# Nanobody substitutions at a helix and strand edge of a DUF493 protein

The site on this DUF493 domain-containing protein from Phycisphaerae poses a mixed chemical problem. A strand edge exposes backbone hydrogen-bonding groups, while the adjacent helix carries acidic, basic and nonpolar side chains close together. A binder has to cover the nonpolar surface without leaving buried polar groups unpaired.

Target sequence: MNNEMSSARPNFEYPCAWGYSLIAGQESHIHLAIRQTFGQHPVQIGELRKSSGGRWCAVNVDTTVTDESQRKSFLETLRKCVGIRYVL

Starting nanobody, numbered sequentially along the chain: QVQLQESGGGLVQAGGSLRLSCAASGRTLSTYTRGWFRQAPGKEREFVAAVSSDAAIIYNADSVKGRFTISRDNAKNTVSLQMNSLKPEDTAVYYCAAAEEETLTTEEYDYWGQGTQVTVSS

Predicted structure:
Amino acid sequence: MNNEMSSARPNFEYPCAWGYSLIAGQESHIHLAIRQTFGQHPVQIGELRKSSGGRWCAVNVDTTVTDESQRKSFLETLRKCVGIRYVL
Amino acid sequence: QVQLQESGGGLVQAGGSLRLSCAASGRTLSTYTRGWFRQAPGKEREFVAAVSSDAAIIYNADSVKGRFTISRDNAKNTVSLQMNSLKPEDTAVYYCAAAEEETLTTEEYDYWGQGTQVTVSS
């Protein structure tokens, strides 16, 4: 999913596919954040990407969201997780 | 002593399907992350797919997303990889592996199988 489906436009039809990009300094923080945020909610995780200098790593997380509240709650929770620098 | 054994490899035409299976013995791996990696001649071993112990988190390399499906059966101590829409680029030796922690990093996997050859002809 890309930002064309962001809150700046009229309603998405739910449930729908939604994706987040997580950026952290350590891979372990990414896995912890995913577990803390999604629990038993099914997610699909893409390849681990690393900066050329190794200072950050990133993954894409894809899931299905049932409504806007859940979509925003996932985003807010991910952003508060220890070691997560950015969630896009 | 943990042993992992892959099965289901072989020769298939492009566009075809194969299902790989990996049986584990010596230890129940129900709390482990189970994964698949592959290595083509002259290339480094690369991550393909993994599944968390509770199956809630599915990891897929971008190159196989939508085509390969990983699943696990803890009662049988097995992990499987359904490979659909196969391409010649998928030709490789496929290895199953297990890690105590959730990880996509090859070096973090503790147990490895011997590998099974998958060859996709055009």

All structures here are models, so every effect on binding is a prediction rather than a measurement. Each step modifies the reference, meaning the best design so far, and is judged against it.

At the outset, the nanobody's CDR2 and following framework residue pair with the backbone of target Val43 and Ile45. Binder Asp54 and Glu102 form salt bridges with target Arg35, and CDR3 hydrogen-bonds to target Glu27.

## The CDR2 strand and the CDR3 loop

Step 1, Ile58→Val in CDR2, is predicted to be harmless but brings no gain, so the reference stands. Ile58 binds target Val43 and Ile45 through its backbone, which valine, also β-branched, could do equally well. The variant's pose is too uncertain to confirm this.

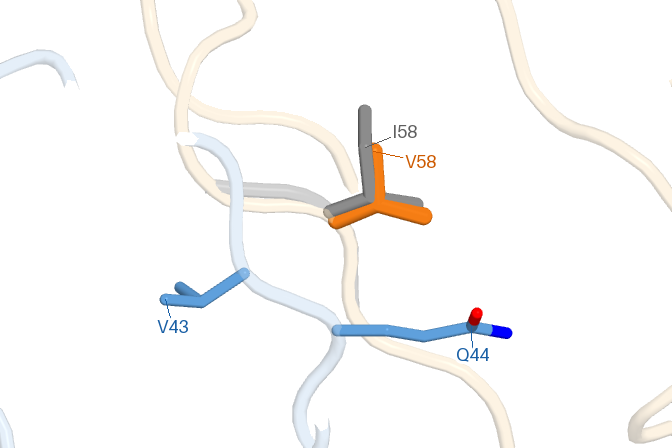
Ile58→Val beside target Val43 and Gln44, with the old side chain gray, the new one orange and target residues blue. Only one of the repeated predictions is pictured each time, with dashes for its possible hydrogen bonds; the discussion ignores those that don't recur across predictions.

In step 2, Tyr59→His in CDR2 is computed to be unfavorable and is set aside. The tyrosine hydrogen-bonds to target His31 and lies against both His31 and Ile45. A smaller, more polar ring may cover this patch less well, although no reliable pose emerges.

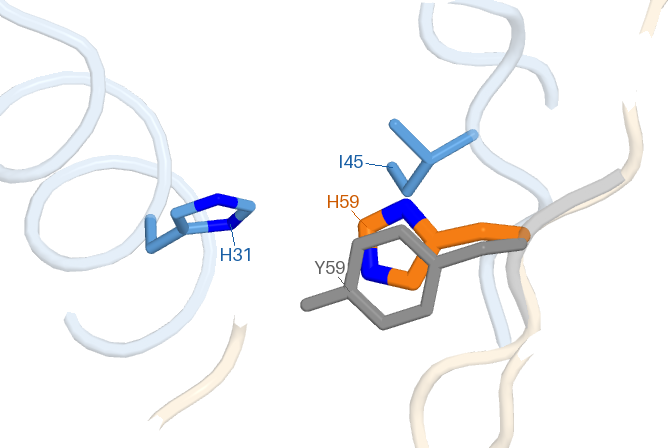
Tyr59→His, superposed on the reference pose, with target His31 and Ile45.

Step 3 introduces Leu104→Phe in CDR3, which is predicted to be helpful and enters the reference. Leucine packs against target Leu48, and its backbone hydrogen-bonds to target Glu27. Phenylalanine keeps these contacts and extends over target Glu27, His31 and Ile45. The wider coverage may offset the loss of hydrogen bonds from binder Asp54, Tyr59 and Thr103. Elsewhere, binder Ile58 now meets target Gln44, and binder Asp62 gains a hydrogen bond to the backbone of target Glu47.

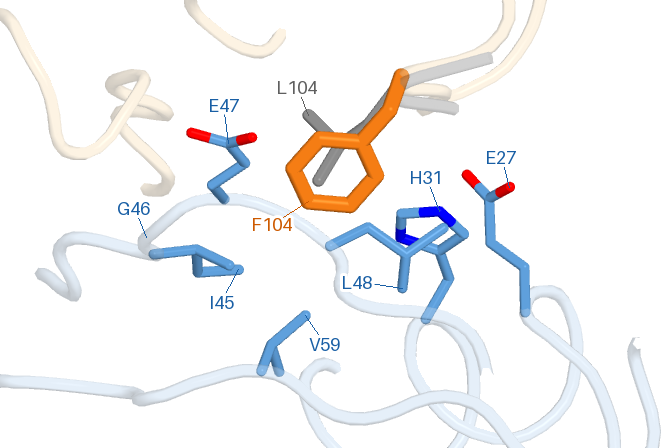
Leu104→Phe among target Glu27, His31, Ile45 and Leu48.

Ile58→Trp, in step 4, is computed to be favorable and is carried forward. Tryptophan preserves the strand pairing and the contact with target Gln44, while binder Asn60 gains a hydrogen bond to that glutamine. The broad indole may help position the Gln44 side chain.

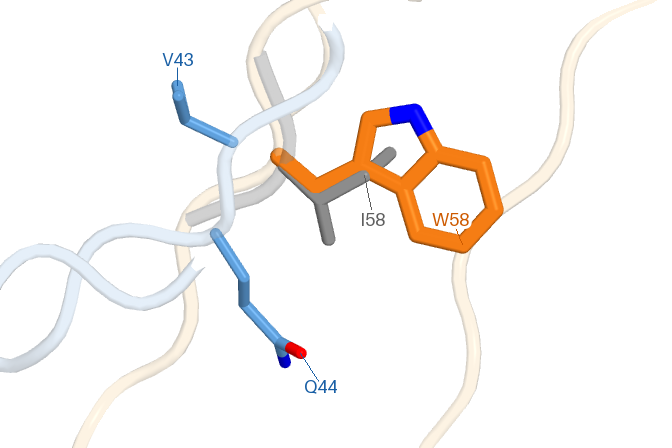
Ile58→Trp with target Val43 and Gln44.

## Charged and nonpolar contacts of CDR2 and CDR3

For step 5, Asp54→Glu in CDR2, the predicted effect is very harmful, and aspartate stays. Asp54 forms a salt bridge with target Arg35, whereas the variant cannot be placed with confidence. Since the charge is unchanged, the extra methylene probably disturbs the ion pair's geometry or the shape of the loop.

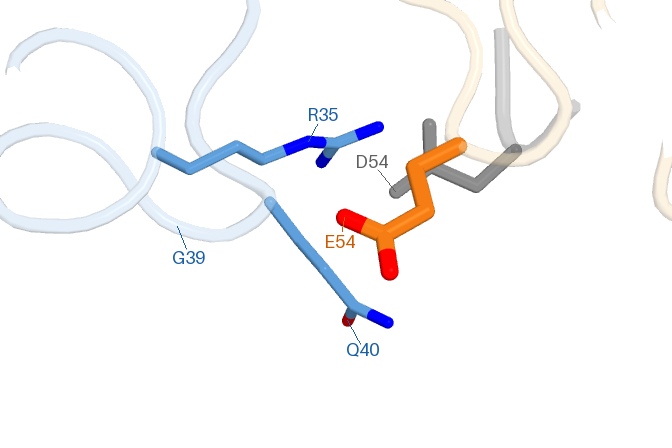
Asp54→Glu, superposed on the reference pose, near target Arg35, Gly39 and Gln40.

Step 6, Trp58→Met, is computed to be strongly unfavorable and is discarded. Tryptophan pairs with the target strand and rests on its Gln44, but methionine yields no dependable pose. Size alone cannot account for this, given that valine is tolerated in step 1. A flexible, unbranched side chain may support the strand less well than a branched or aromatic one.

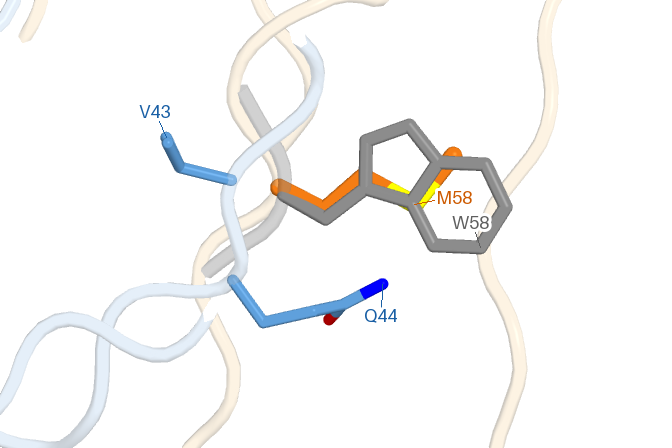
Trp58→Met with target Val43 and Gln44.

In step 7, Thr105→Asp in CDR3 is predicted to be harmful, leaving the reference unchanged. Threonine hydrogen-bonds to target Glu27, while aspartate makes no persistent contact, and binder Phe104 also stops packing against Glu27. Replacing a hydroxyl donor with a carboxylate probably turns an attraction into a repulsion.

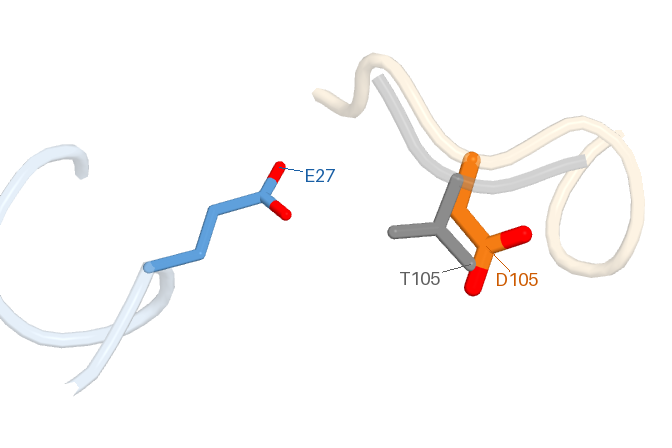
Thr105→Asp with target Glu27.

Step 8 makes the substitution Phe104→Met, which is computed to be strongly favorable and is adopted. Methionine retains the backbone bond to target Glu27 and the packing on target Leu48, but gives up the ring's contacts with target Glu27, His31, Ile45 and Val59. Its flexible chain may fit with less strain. The contacts do not explain the gain, however, since the original leucine has the same partners.

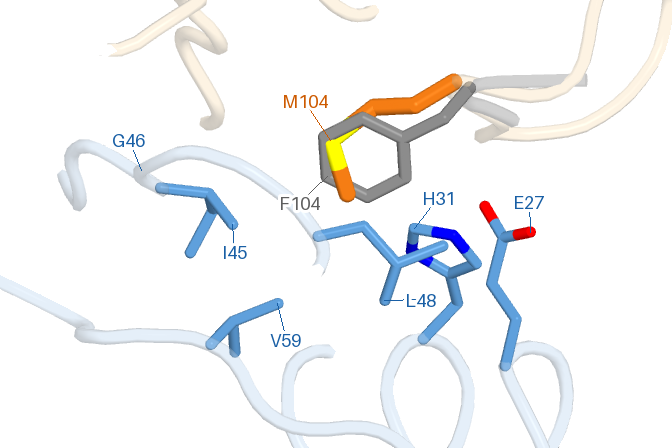
Phe104→Met among target Glu27, His31, Ile45, Leu48 and Val59.

## Around target Arg35 and the Gln40 loop

Step 9 combines Ala56→Pro in CDR2 with Glu102→Tyr in CDR3. The pair is predicted to be very harmful and is dropped. In the reference, Ala56 touches target Gln40 and pairs with the backbone of target Val43, while Glu102 forms a salt bridge with target Arg35. Proline constrains the backbone and lacks an amide hydrogen, and tyrosine removes the charge. Either could be responsible, and the modeled pose is unreliable.

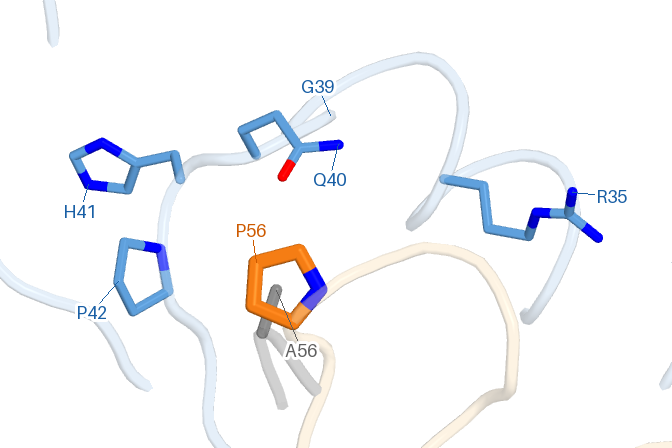
Ala56→Pro beside target Arg35 and the loop from Gly39 to Pro42.

Ala56→Asn, tested in step 10, is computed to be favorable and joins the reference. Asparagine keeps alanine's contacts and adds hydrogen bonds to the backbone of target Gly39 and Gln40, suggesting that a short amide suits this loop. Nearby, binder Asp54 shifts from target Arg35 to Gln40, and binder Trp58 reaches target Pro42. Binder Ile57 loses contact with Arg35, and binder Asn60 no longer bonds to target Gln44.

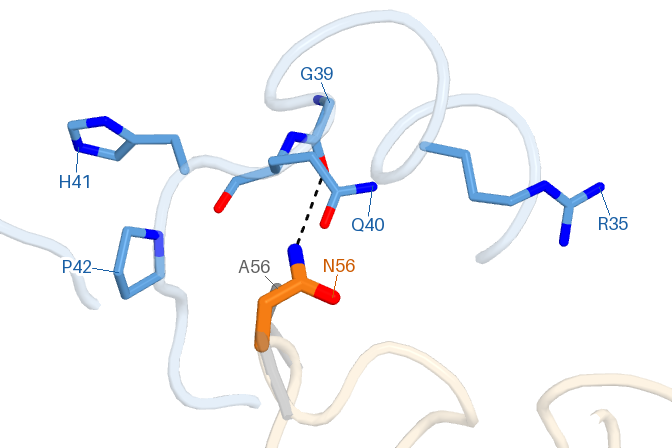
Ala56→Asn with target Arg35, Gly39, Gln40, His41 and Pro42.

Step 11 pairs Ile57→Phe with Trp58→Ile in CDR2. Together they are predicted to be helpful, and both are kept. Ile57 touches only target Val43 and Ile45, whereas phenylalanine also reaches Ile34, Arg35 and Phe38, spanning the strand and helix. Ile58 maintains the backbone pairing without tryptophan's packing on target Pro42 and Gln44. Binder Asp54 returns from target Gln40 to Arg35, and binder Asn56 loses its bond to target Gly39. Fuller nonpolar packing is a plausible cause, but neither substitution is tested alone in this background.

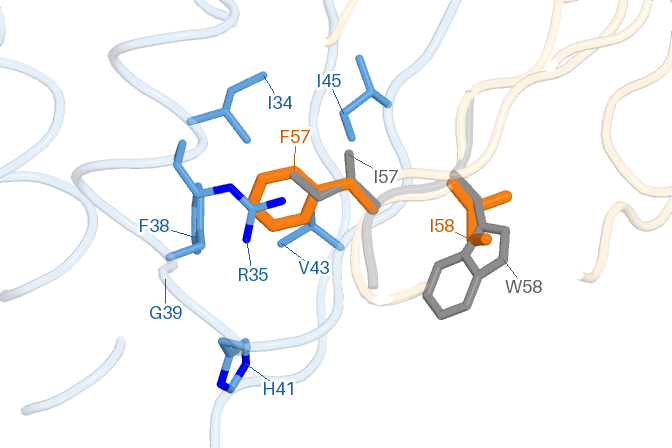
Ile57→Phe and Trp58→Ile with target Ile34, Arg35, Phe38, Val43 and Ile45.

In step 12, Asn56→Tyr together with Glu102→Gln is computed to be strongly unfavorable, and neither is retained. Tyrosine packs against target Gln40 and Pro42 and preserves the strand pairing, but lacks asparagine's hydrogen bond to the Gln40 backbone. Glutamine touches target His31 and replaces the salt bridge to target Arg35 with a hydrogen bond. A restored bond between binder Tyr59 and His31 evidently does not compensate.

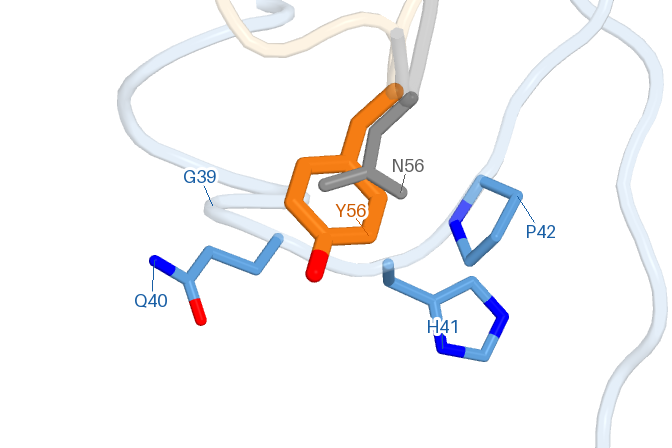
Asn56→Tyr with target Gly39, Gln40, His41 and Pro42.

Step 13 takes Glu102→Gln alone, which is predicted to be harmful, so glutamate remains. Glutamine again touches target His31 and hydrogen-bonds to Arg35 in place of the salt bridge, and binder Asp54 loses its own salt bridge to that arginine. The amide is close to glutamate in shape, so charge probably matters here. The larger penalty in step 12 suggests that Tyr56 adds a cost of its own.

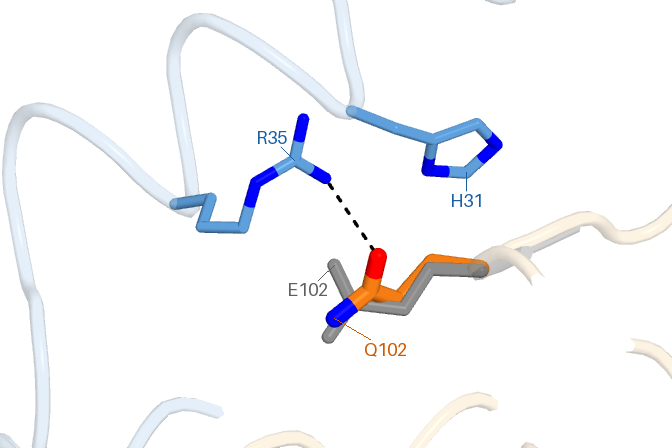
Glu102→Gln with target His31 and Arg35.

## Around target Glu27 and His31

Step 14 applies Tyr59→Phe and Thr105→Ile, a combination computed to be strongly unfavorable and not carried forward. Phenylalanine still meets target Ile45 but loses tyrosine's contact with His31. Isoleucine lies against target Glu27 without threonine's hydrogen bond, and the backbone bond from binder Met104 to Glu27 also disappears. Leaving that carboxylate without these donors is probably costly, but the effects of the two substitutions cannot be separated.

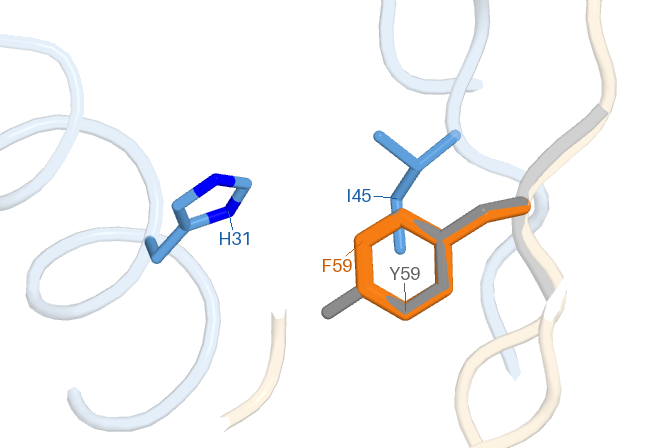
Tyr59→Phe with target His31 and Ile45.

In step 15, Asn56→Glu accompanies Thr103→Val in CDR3. The variant is predicted to be very harmful and is set aside. Asn56 hydrogen-bonds to the backbone of target Gln40, whereas Thr103 only grazes target Glu27 and His31. Glutamate cannot donate to a backbone carbonyl, and valine removes a hydroxyl near polar residues. With no trustworthy pose and no single-substitution comparison, the cause remains open.

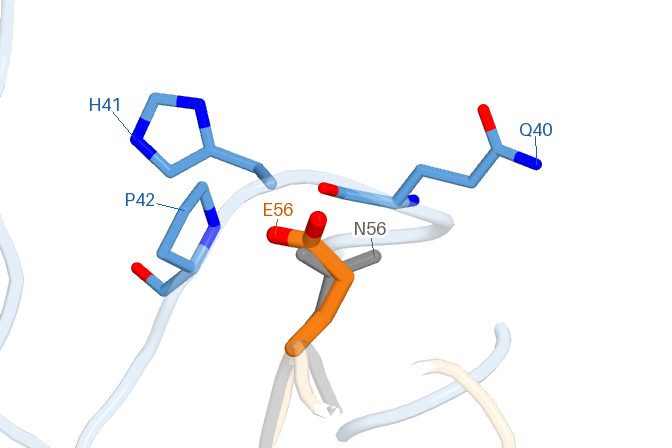
Asn56→Glu, superposed on the reference pose, with target Gln40, His41 and Pro42.

Tyr59→Gly, in step 16, is computed to be strongly unfavorable, and tyrosine is retained. Glycine removes the ring that covers target His31 and Ile45, and probably loosens the binder's strand as well. The variant's placement on the target is uncertain.

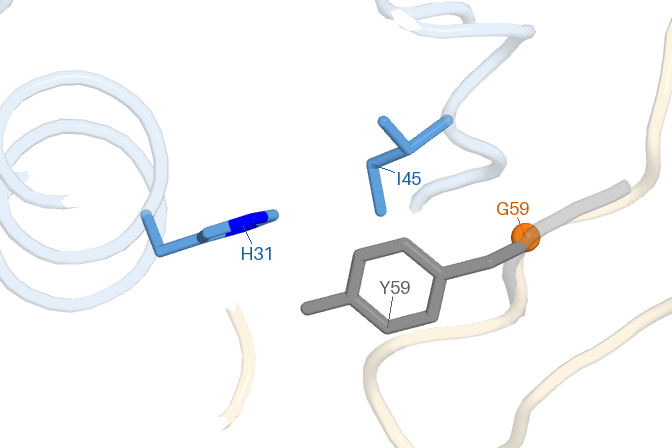
Tyr59→Gly, superposed on the reference pose, with target His31 and Ile45.

## The interface as a whole

The best design is the reference established in step 11. It differs from the start by Ala56→Asn, Ile57→Phe and Leu104→Met, with position 58 back at isoleucine. Its interface is modeled with confidence, and its predicted binding is far more favorable than that of the starting nanobody.

Final sequence: QVQLQESGGGLVQAGGSLRLSCAASGRTLSTYTRGWFRQAPGKEREFVAAVSSDANFIYNADSVKGRFTISRDNAKNTVSLQMNSLKPEDTAVYYCAAAEEETMTTEEYDYWGQGTQVTVSS

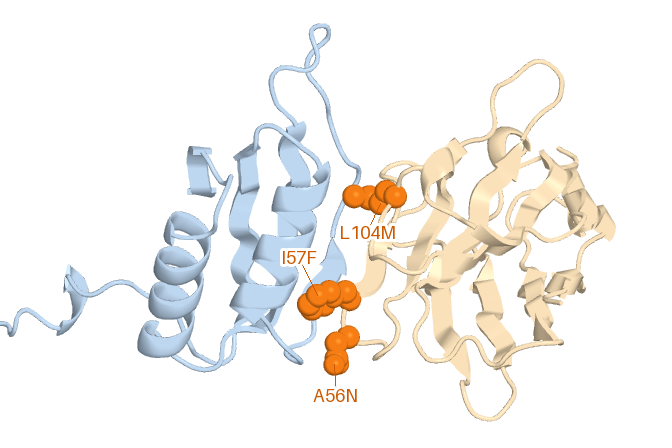
The final complex, with the target pale blue, the binder pale orange and side chains that differ from the start shown as orange spheres.

The predictions favor a binder whose positions 56, 58 and 60 pair with the target backbone from Val43 to Glu47. Along this stretch, they favor a short amide at 56 for the target's Gln40 loop, a β-branched residue or tryptophan at 58, and tyrosine at 59 over target His31 and Ile45. Phenylalanine at 57 covers the nonpolar patch between helix and strand, although its benefit is seen only together with the return to Ile58. Against the helix, the models prefer binder Asp54 and Glu102 as partners for target Arg35, methionine at 104 against target Leu48, and the Thr105 hydroxyl facing target Glu27.

The predictions argue against lengthening binder Asp54, neutralizing Glu102, placing methionine at 58, shrinking Tyr59 to histidine or glycine, and putting an acid at 105. Proline, tyrosine and glutamate at 56 are also suspect, though each is tested only alongside another substitution.